Nanobody design against a DUF3862 domain protein

An aspartate on a loop was the only acidic residue in the site studied here, on a DUF3862 domain-containing protein from Eubacteriaceae. Beside that loop ran strands bearing tyrosines, a leucine, a lysine and several uncharged polar residues. Nothing was measured at the bench: all structures and outcomes came from a model that predicts structure.

Target sequence: MTKAQYDKITNGMTYDQVKQIIGSDGSKLSESTYKDAQGNTVNVQIFYWQGNGSSDSNANITFQGNTVASKSSYGLK

Starting nanobody (VHH): QVQLQESGGGLVQAGGSLRLSCAASGNTSGLYLMGWYRQAPGKEREFVAAILLSGFTFYADSVKGRFTISRDNAKNTVYLQMNSLKPEDTAVYYCASIETKYWGQGTQVTVSS

Residues were numbered sequentially along each chain, with no antibody numbering scheme. A script chose the mutations, all in the nanobody, and each mutant was built on and compared with the baseline, the best design up to that point. The starting nanobody had no reliably predicted placement on the target.

Mutant 1. Phenylalanine 56 in CDR2, which had no dependable contacts yet, was mutated to serine. The modelled interaction got weaker, and the starting design remained the baseline. The mutant could not be placed reliably either, so no contacts explained the loss.

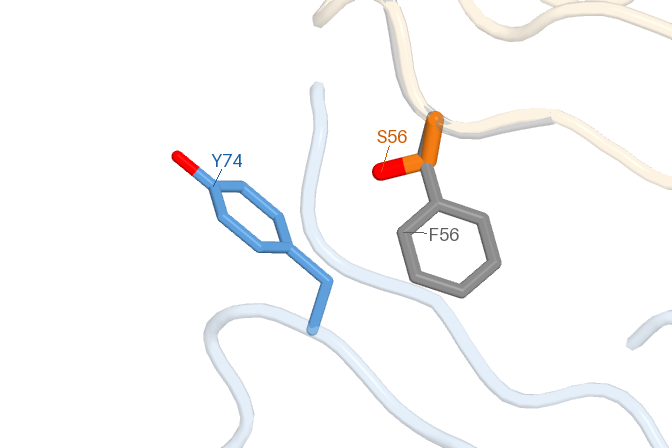
Phenylalanine 56 to serine near target Tyr74, with the old binder laid onto the new pose, the old side chain in gray, the new one in orange and the target in blue. Each close-up shows one of several predicted models, with close polar atoms joined by dashes; the text follows the consensus of the predictions, so the two can differ.

Mutant 2. The mutation was tyrosine 32 to asparagine in CDR1, where the tyrosine likewise had no assignable partners. It was computed to be favorable and entered the baseline. The nanobody now had a defined position, with Asn32 just brushing target Tyr48 and Gln50. Such faint contacts suggested that removing a bulky, rigid ring mattered more than anything the asparagine added.

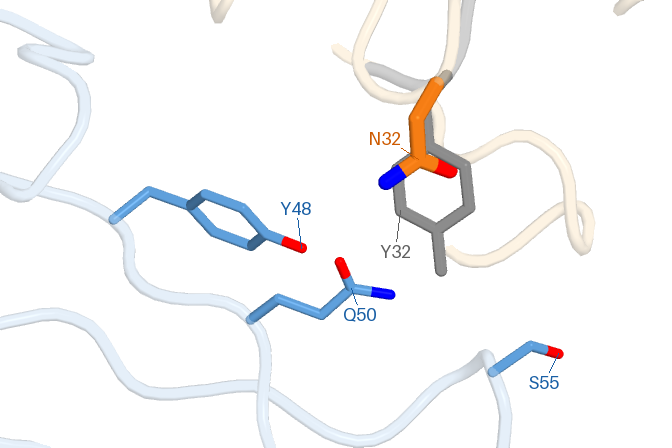
Tyrosine 32 to asparagine, with target Tyr48, Gln50 and Ser55.

Mutant 3. Phenylalanine 56, now lying against target Asp56 and Tyr74, was changed to arginine. The result was a weaker modelled interaction, and the baseline stood. The complex lost its defined arrangement. Arginine could in principle pair with an aspartate, but the site seemed to prefer a flat ring beside its tyrosine.

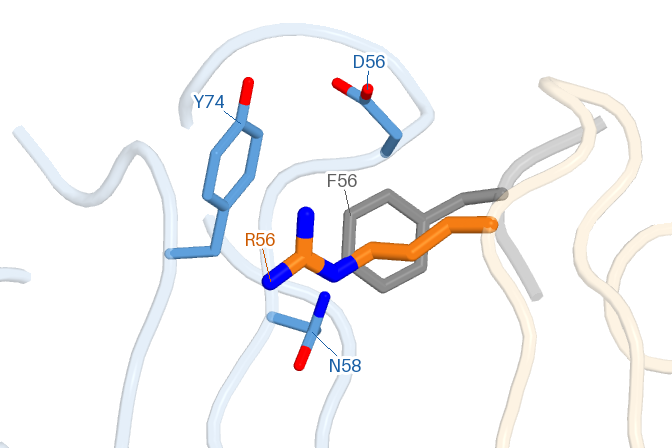
Phenylalanine 56 to arginine, with target Asp56, Asn58 and Tyr74.

Mutant 4. This mutant combined phenylalanine 58 to histidine in CDR2 with glutamate 99 to aspartate in CDR3. Both original residues rested on target Tyr48, and the phenylalanine also met target Asn58. The pair was computed to be strongly unfavorable and was dropped. No trustworthy placement remained. A smaller, more polar ring and a shorter acid might each have uncovered Tyr48, but their effects could not be separated.

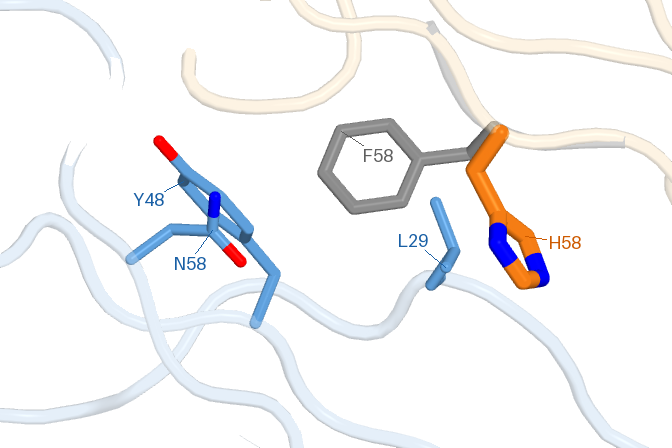
Phenylalanine 58 to histidine, laid onto the earlier design's pose, with target Leu29, Tyr48 and Asn58.

Mutant 5. In CDR1, leucine 33 sat against target Tyr48 and was mutated to tryptophan. The modelled interaction became much weaker, so leucine stayed. The model could no longer settle on a docked position, plausibly because the large indole did not fit the space that leucine had filled.

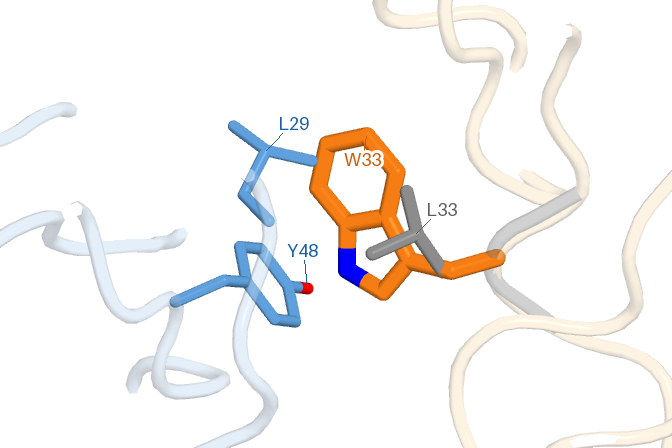
Leucine 33 to tryptophan, laid onto the earlier design's pose, with target Leu29 and Tyr48.

Mutant 6. Leucine 52 in CDR2, which spanned target Tyr48 and Asp56, was changed to alanine. This was computed to be very unfavorable and was not kept. The nanobody's placement became uncertain. A lone methyl group probably could not fill the gap between the target's strand and loop.

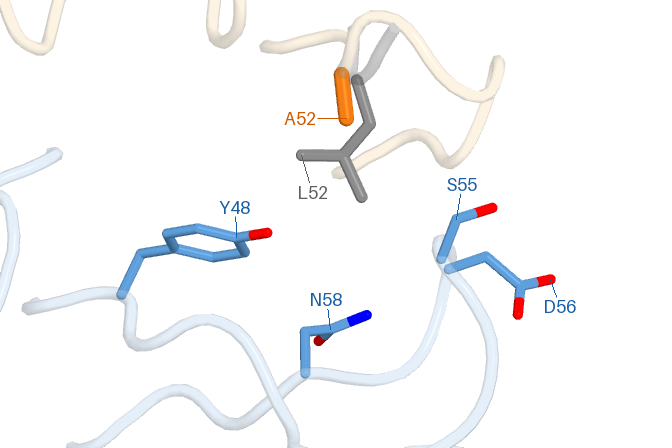
Leucine 52 to alanine, with target Tyr48, Ser55, Asp56 and Asn58.

Mutant 7. Serine 54 in CDR2 was mutated to glycine. The serine had touched target Ser55 and hydrogen-bonded to target Asp56. The modelled interaction got stronger, and Gly54 joined Asn32 in the baseline. The backbone of binder Gly54, Gly55 and Phe56 now hydrogen-bonded to Asp56, and binder Leu52 reached target Asn58. Glycine allows backbone angles that other residues resist, which likely let the loop curl around the aspartate.

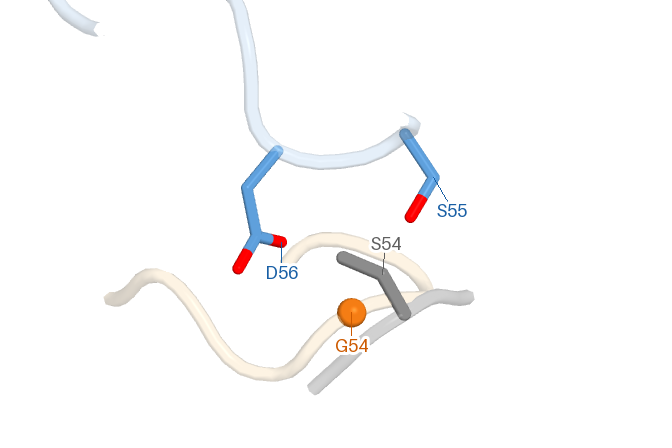
Serine 54 to glycine, with target Ser55 and Asp56.

Mutant 8. Phenylalanine 56 to arginine was paired with glutamate 99 to phenylalanine. The phenylalanine had lain on target Asp56 and Tyr74, bonding to the aspartate through its backbone, and the glutamate had lain on target Tyr48. The modelled interaction weakened sharply, leaving the baseline unchanged. No contacts could be assigned with confidence. Arg56 had already been unfavorable alone, so the part played by Phe99 was unclear.

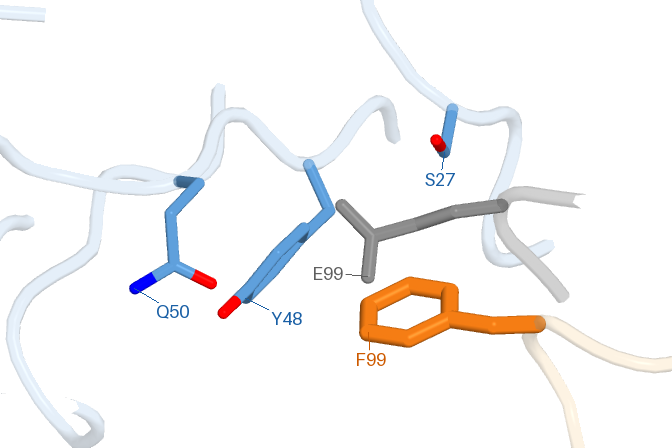
Glutamate 99 to phenylalanine, with target Ser27, Tyr48 and Gln50.

Mutant 9. The mutations were glycine 54 to asparagine and phenylalanine 58 to tyrosine. The glycine's backbone had bonded to target Asp56, while the phenylalanine had covered target Leu29, Tyr48 and Asn58. Together they were computed to be highly unfavorable, and neither was retained. The docking became unreliable. A side chain at position 54 may have disturbed the turn, although this mutant alone could not exclude an effect of the new hydroxyl.

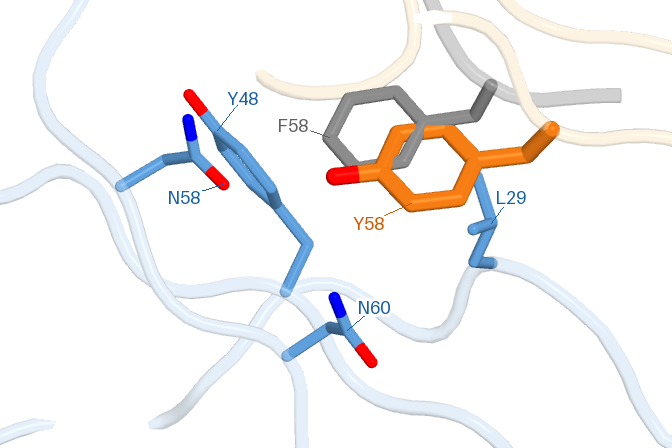
Phenylalanine 58 to tyrosine, with target Leu29, Tyr48, Asn58 and Asn60.

Mutant 10. Leucine 33 to tyrosine came with isoleucine 98 to alanine in CDR3. The leucine had contacted target Tyr48, and the isoleucine target Leu29. A much weaker modelled interaction followed, and the baseline held. The prediction gave no dependable complex. Crowding at position 33, as suspected for tryptophan, or lost hydrophobic contact at position 98 could each have been responsible.

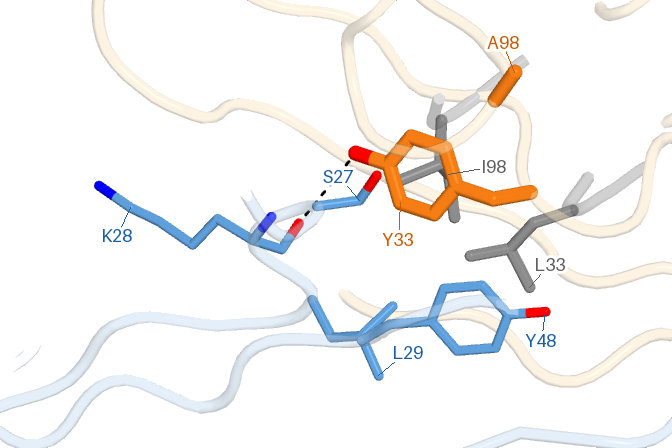
Leucine 33 to tyrosine and isoleucine 98 to alanine, with target Ser27, Lys28, Leu29 and Tyr48.

Mutant 11. This mutant carried asparagine 32 to arginine and, in CDR2, leucine 53 to glycine. The asparagine had only grazed target Tyr48, Gln50 and Ser55, and the leucine had grazed target Asp56. The combination was computed to be favorable, and both mutations joined Gly54 in the baseline. Arg32 lay along Gln50 and hydrogen-bonded to it, while Gly53 remained at the fringe of Asp56. The arginine's reach offered a likely explanation, but a more flexible CDR2 could also have contributed.

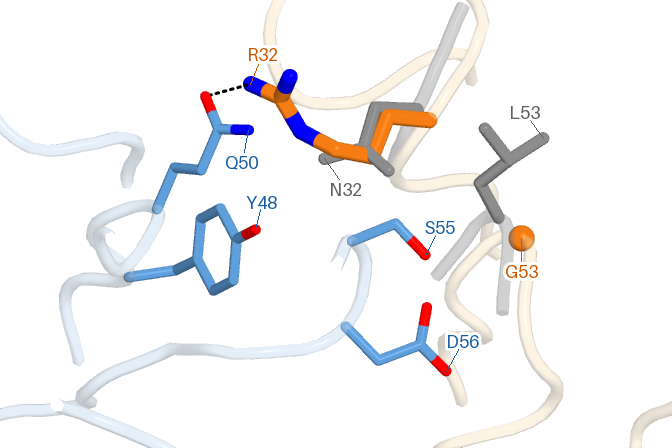
Asparagine 32 to arginine and leucine 53 to glycine, with target Tyr48, Gln50, Ser55 and Asp56.

Mutant 12. Arginine 32, with its packing and hydrogen bond to target Gln50, was mutated to serine. The modelled interaction got weaker, so the arginine was kept. Serine scarcely reached Gln50 and made no hydrogen bond to it. This supported the idea that a long, flexible hydrogen-bond donor suited the position.

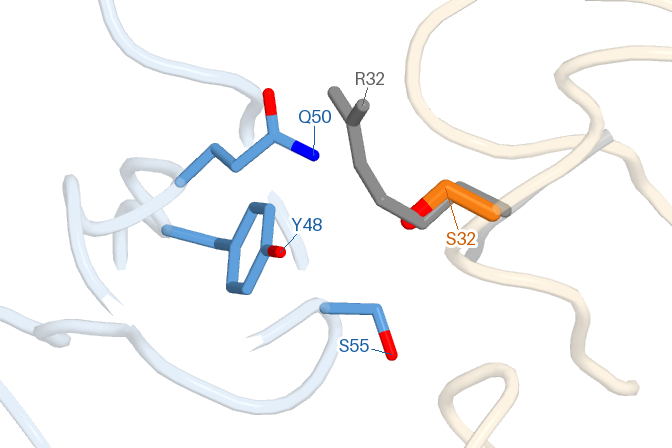
Arginine 32 to serine, with target Tyr48, Gln50 and Ser55.

Mutant 13. Leucine 52, nestled among target Tyr48, Asp56 and Asn58, was changed to tyrosine. The model computed this to be strongly unfavorable, and it was discarded. Tyr52 still met Asp56 and Asn58 but not Tyr48. Binder Phe56 lost its packing and backbone bond to Asp56, and binder Phe58 came off Tyr48. Binder Arg32 gained contact with target Ser55, and binder Glu99 a hydrogen bond to Tyr48, but these did not compensate. The larger ring apparently pushed CDR2 out of place.

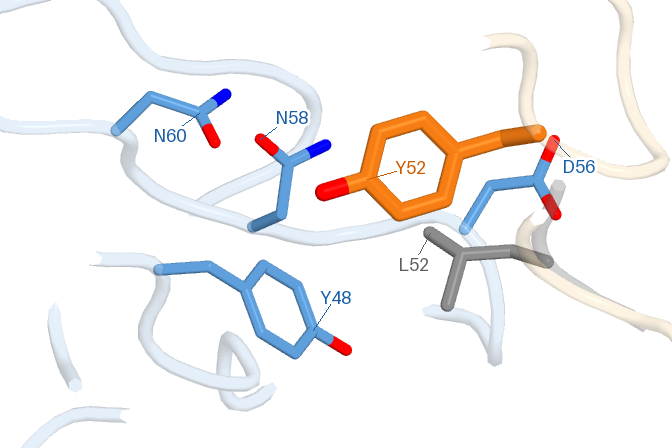
Leucine 52 to tyrosine, with target Tyr48, Asp56, Asn58 and Asn60.

Mutant 14. Phenylalanine 56 to tyrosine was combined with isoleucine 98 to phenylalanine. The former residue had lain on target Asp56 and Tyr74, with a backbone bond to the aspartate, and the latter on target Leu29. The modelled interaction came out weaker, and the baseline stayed. Both new residues kept the same partners, so the contacts neither explained the loss nor showed which mutation caused it.

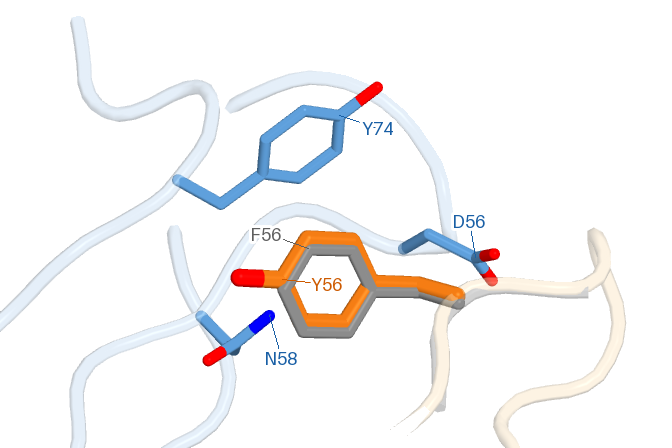
Phenylalanine 56 to tyrosine, with target Asp56, Asn58 and Tyr74.

Mutant 15. Glycine 54, whose backbone bonded to target Asp56, was changed back to serine. The reversal made the modelled interaction far weaker and was not adopted. Ser54 did hydrogen-bond to Asp56, and binder Phe58 regained contact with target Asn58. However, binder Gly55 lost its backbone bond to Asp56, and binder Leu52 left target Tyr48 and Asn58. Even a small side chain here seemed to distort the loop at its neighbors' expense.

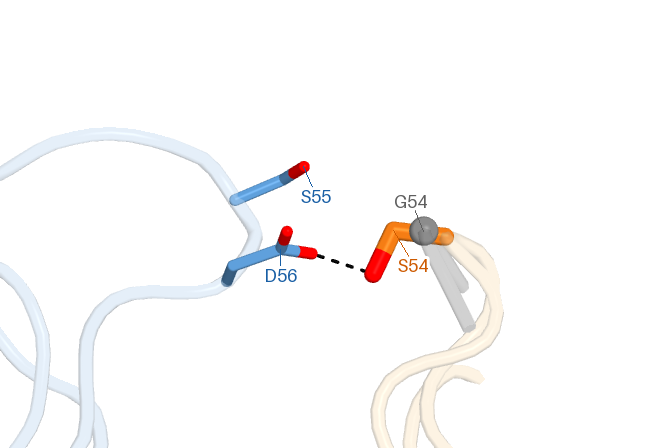
Glycine 54 to serine, with target Ser55 and Asp56.

Mutant 16. Isoleucine 98, in contact with target Leu29, was mutated to tryptophan. Computed to be very unfavorable, the mutation was left out. Trp98 still touched Leu29, and binder Gly53 even gained a backbone hydrogen bond to target Asp56, so the contacts did not account for the result. An aromatic ring may have been too bulky here, which would also fit mutant 14.

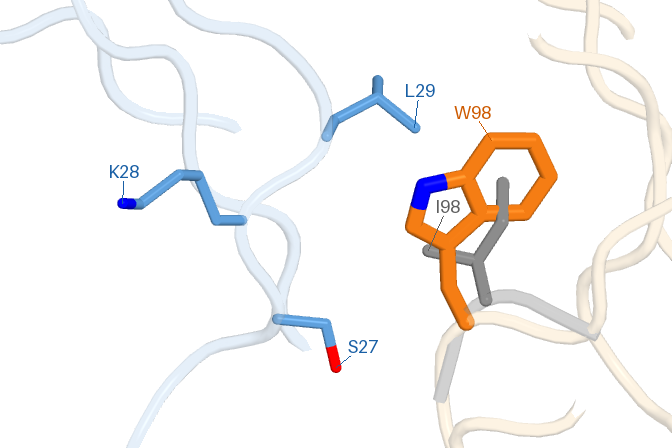
Isoleucine 98 to tryptophan, with target Ser27, Lys28 and Leu29.

Mutant 17. The mutation was leucine 52 to arginine, at the position bordered by target Tyr48, Asp56 and Asn58. The modelled interaction was much weaker, and leucine remained. No credible docked arrangement emerged, despite the nearby acid. Taken with alanine and tyrosine, this suggested a snug space suited to a medium-sized nonpolar side chain.

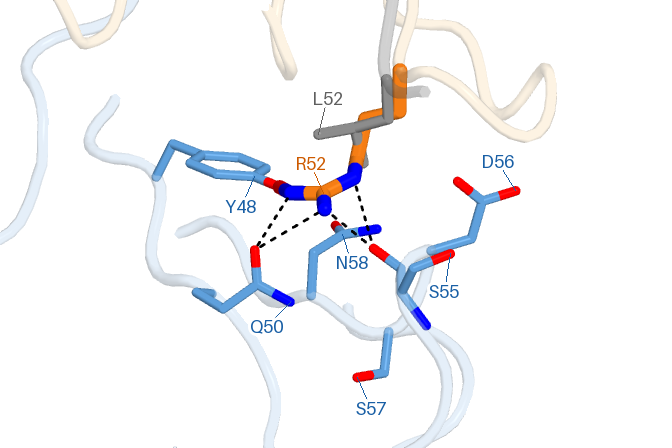
Leucine 52 to arginine, with target Tyr48, Asp56, Asn58 and their neighbors.

Mutant 18. Glycine 55 in CDR2, hydrogen-bonded through its backbone to target Asp56, was changed to valine. The computed effect was strongly unfavorable, and the baseline was unchanged. The nanobody no longer had a well-defined position. Valine branches close to the backbone and probably could not adopt the turn that glycine made.

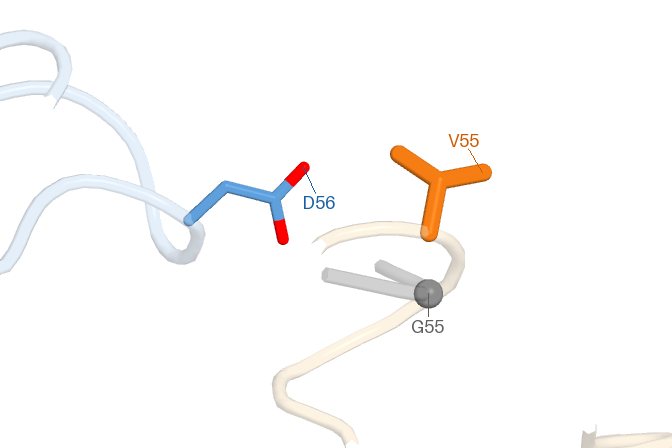
Glycine 55 to valine, with target Asp56.

Mutant 19. Phenylalanine 58, resting on target Leu29 and Tyr48, was mutated to tyrosine. The modelled interaction stayed about the same, and the baseline kept its phenylalanine. Tyr58 preserved both contacts, touched target Asn60 and hydrogen-bonded to target Asn58, which binder Phe56 now also reached. The new bond may only have repaid the cost of taking a hydroxyl out of water. This tolerance pointed to Asn54 as the likelier problem in mutant 9, although that mutant had a different baseline.

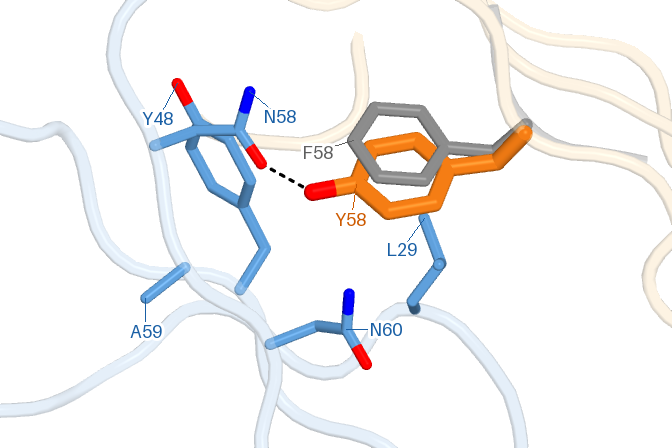
Phenylalanine 58 to tyrosine, with target Leu29, Tyr48, Asn58 and Asn60.

The best design was mutant 11, which differed from the start by tyrosine 32 to arginine, leucine 53 to glycine and serine 54 to glycine. Its modelled interaction was far stronger than the starting nanobody's, and its interface was predicted with confidence.

Final nanobody: QVQLQESGGGLVQAGGSLRLSCAASGNTSGLRLMGWYRQAPGKEREFVAAILGGGFTFYADSVKGRFTISRDNAKNTVYLQMNSLKPEDTAVYYCASIETKYWGQGTQVTVSS

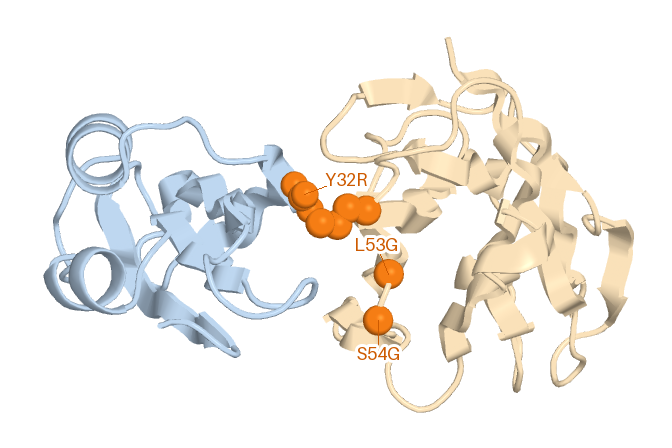
The whole final complex, with the target in pale blue, the binder in pale orange and the side chains that differ from the start as orange spheres.

The predictions favored a binder that held target Asp56 with the backbone of a CDR2 turn, formed by Gly54, Gly55 and Phe56. Glycine was preferred at positions 54 and 55, and phenylalanine at 56, where its ring also met target Tyr74. Gly53 was compatible with this arrangement but was never tested alone. At position 32, the long, flexible arginine did best, reaching and hydrogen-bonding to target Gln50.

On the strands, the predictions favored closely fitted, mostly nonpolar packing. Target Tyr48 was covered by binder Leu33, Leu52, Phe58 and Glu99, with tyrosine an equal alternative at 58. Target Leu29 was met by binder Phe58 and Ile98 and by the framework residues Tyr37 and Phe47. Tyr37 also hydrogen-bonded to the backbone of Leu29, and Phe47 touched target Ser30. Neither framework residue was varied, and Glu99 changed only alongside other mutations, so the needs of those positions remained open.

The changes to avoid, according to the model, were side chains at binder positions 54 and 55, large aromatics at 33 and 98, and a much smaller, bulkier or charged residue at 52. Arginine at 52 or 56 was computed to be unfavorable even with the target's aspartate close by, and added hydrogen bonds did not help when the surrounding fit was lost.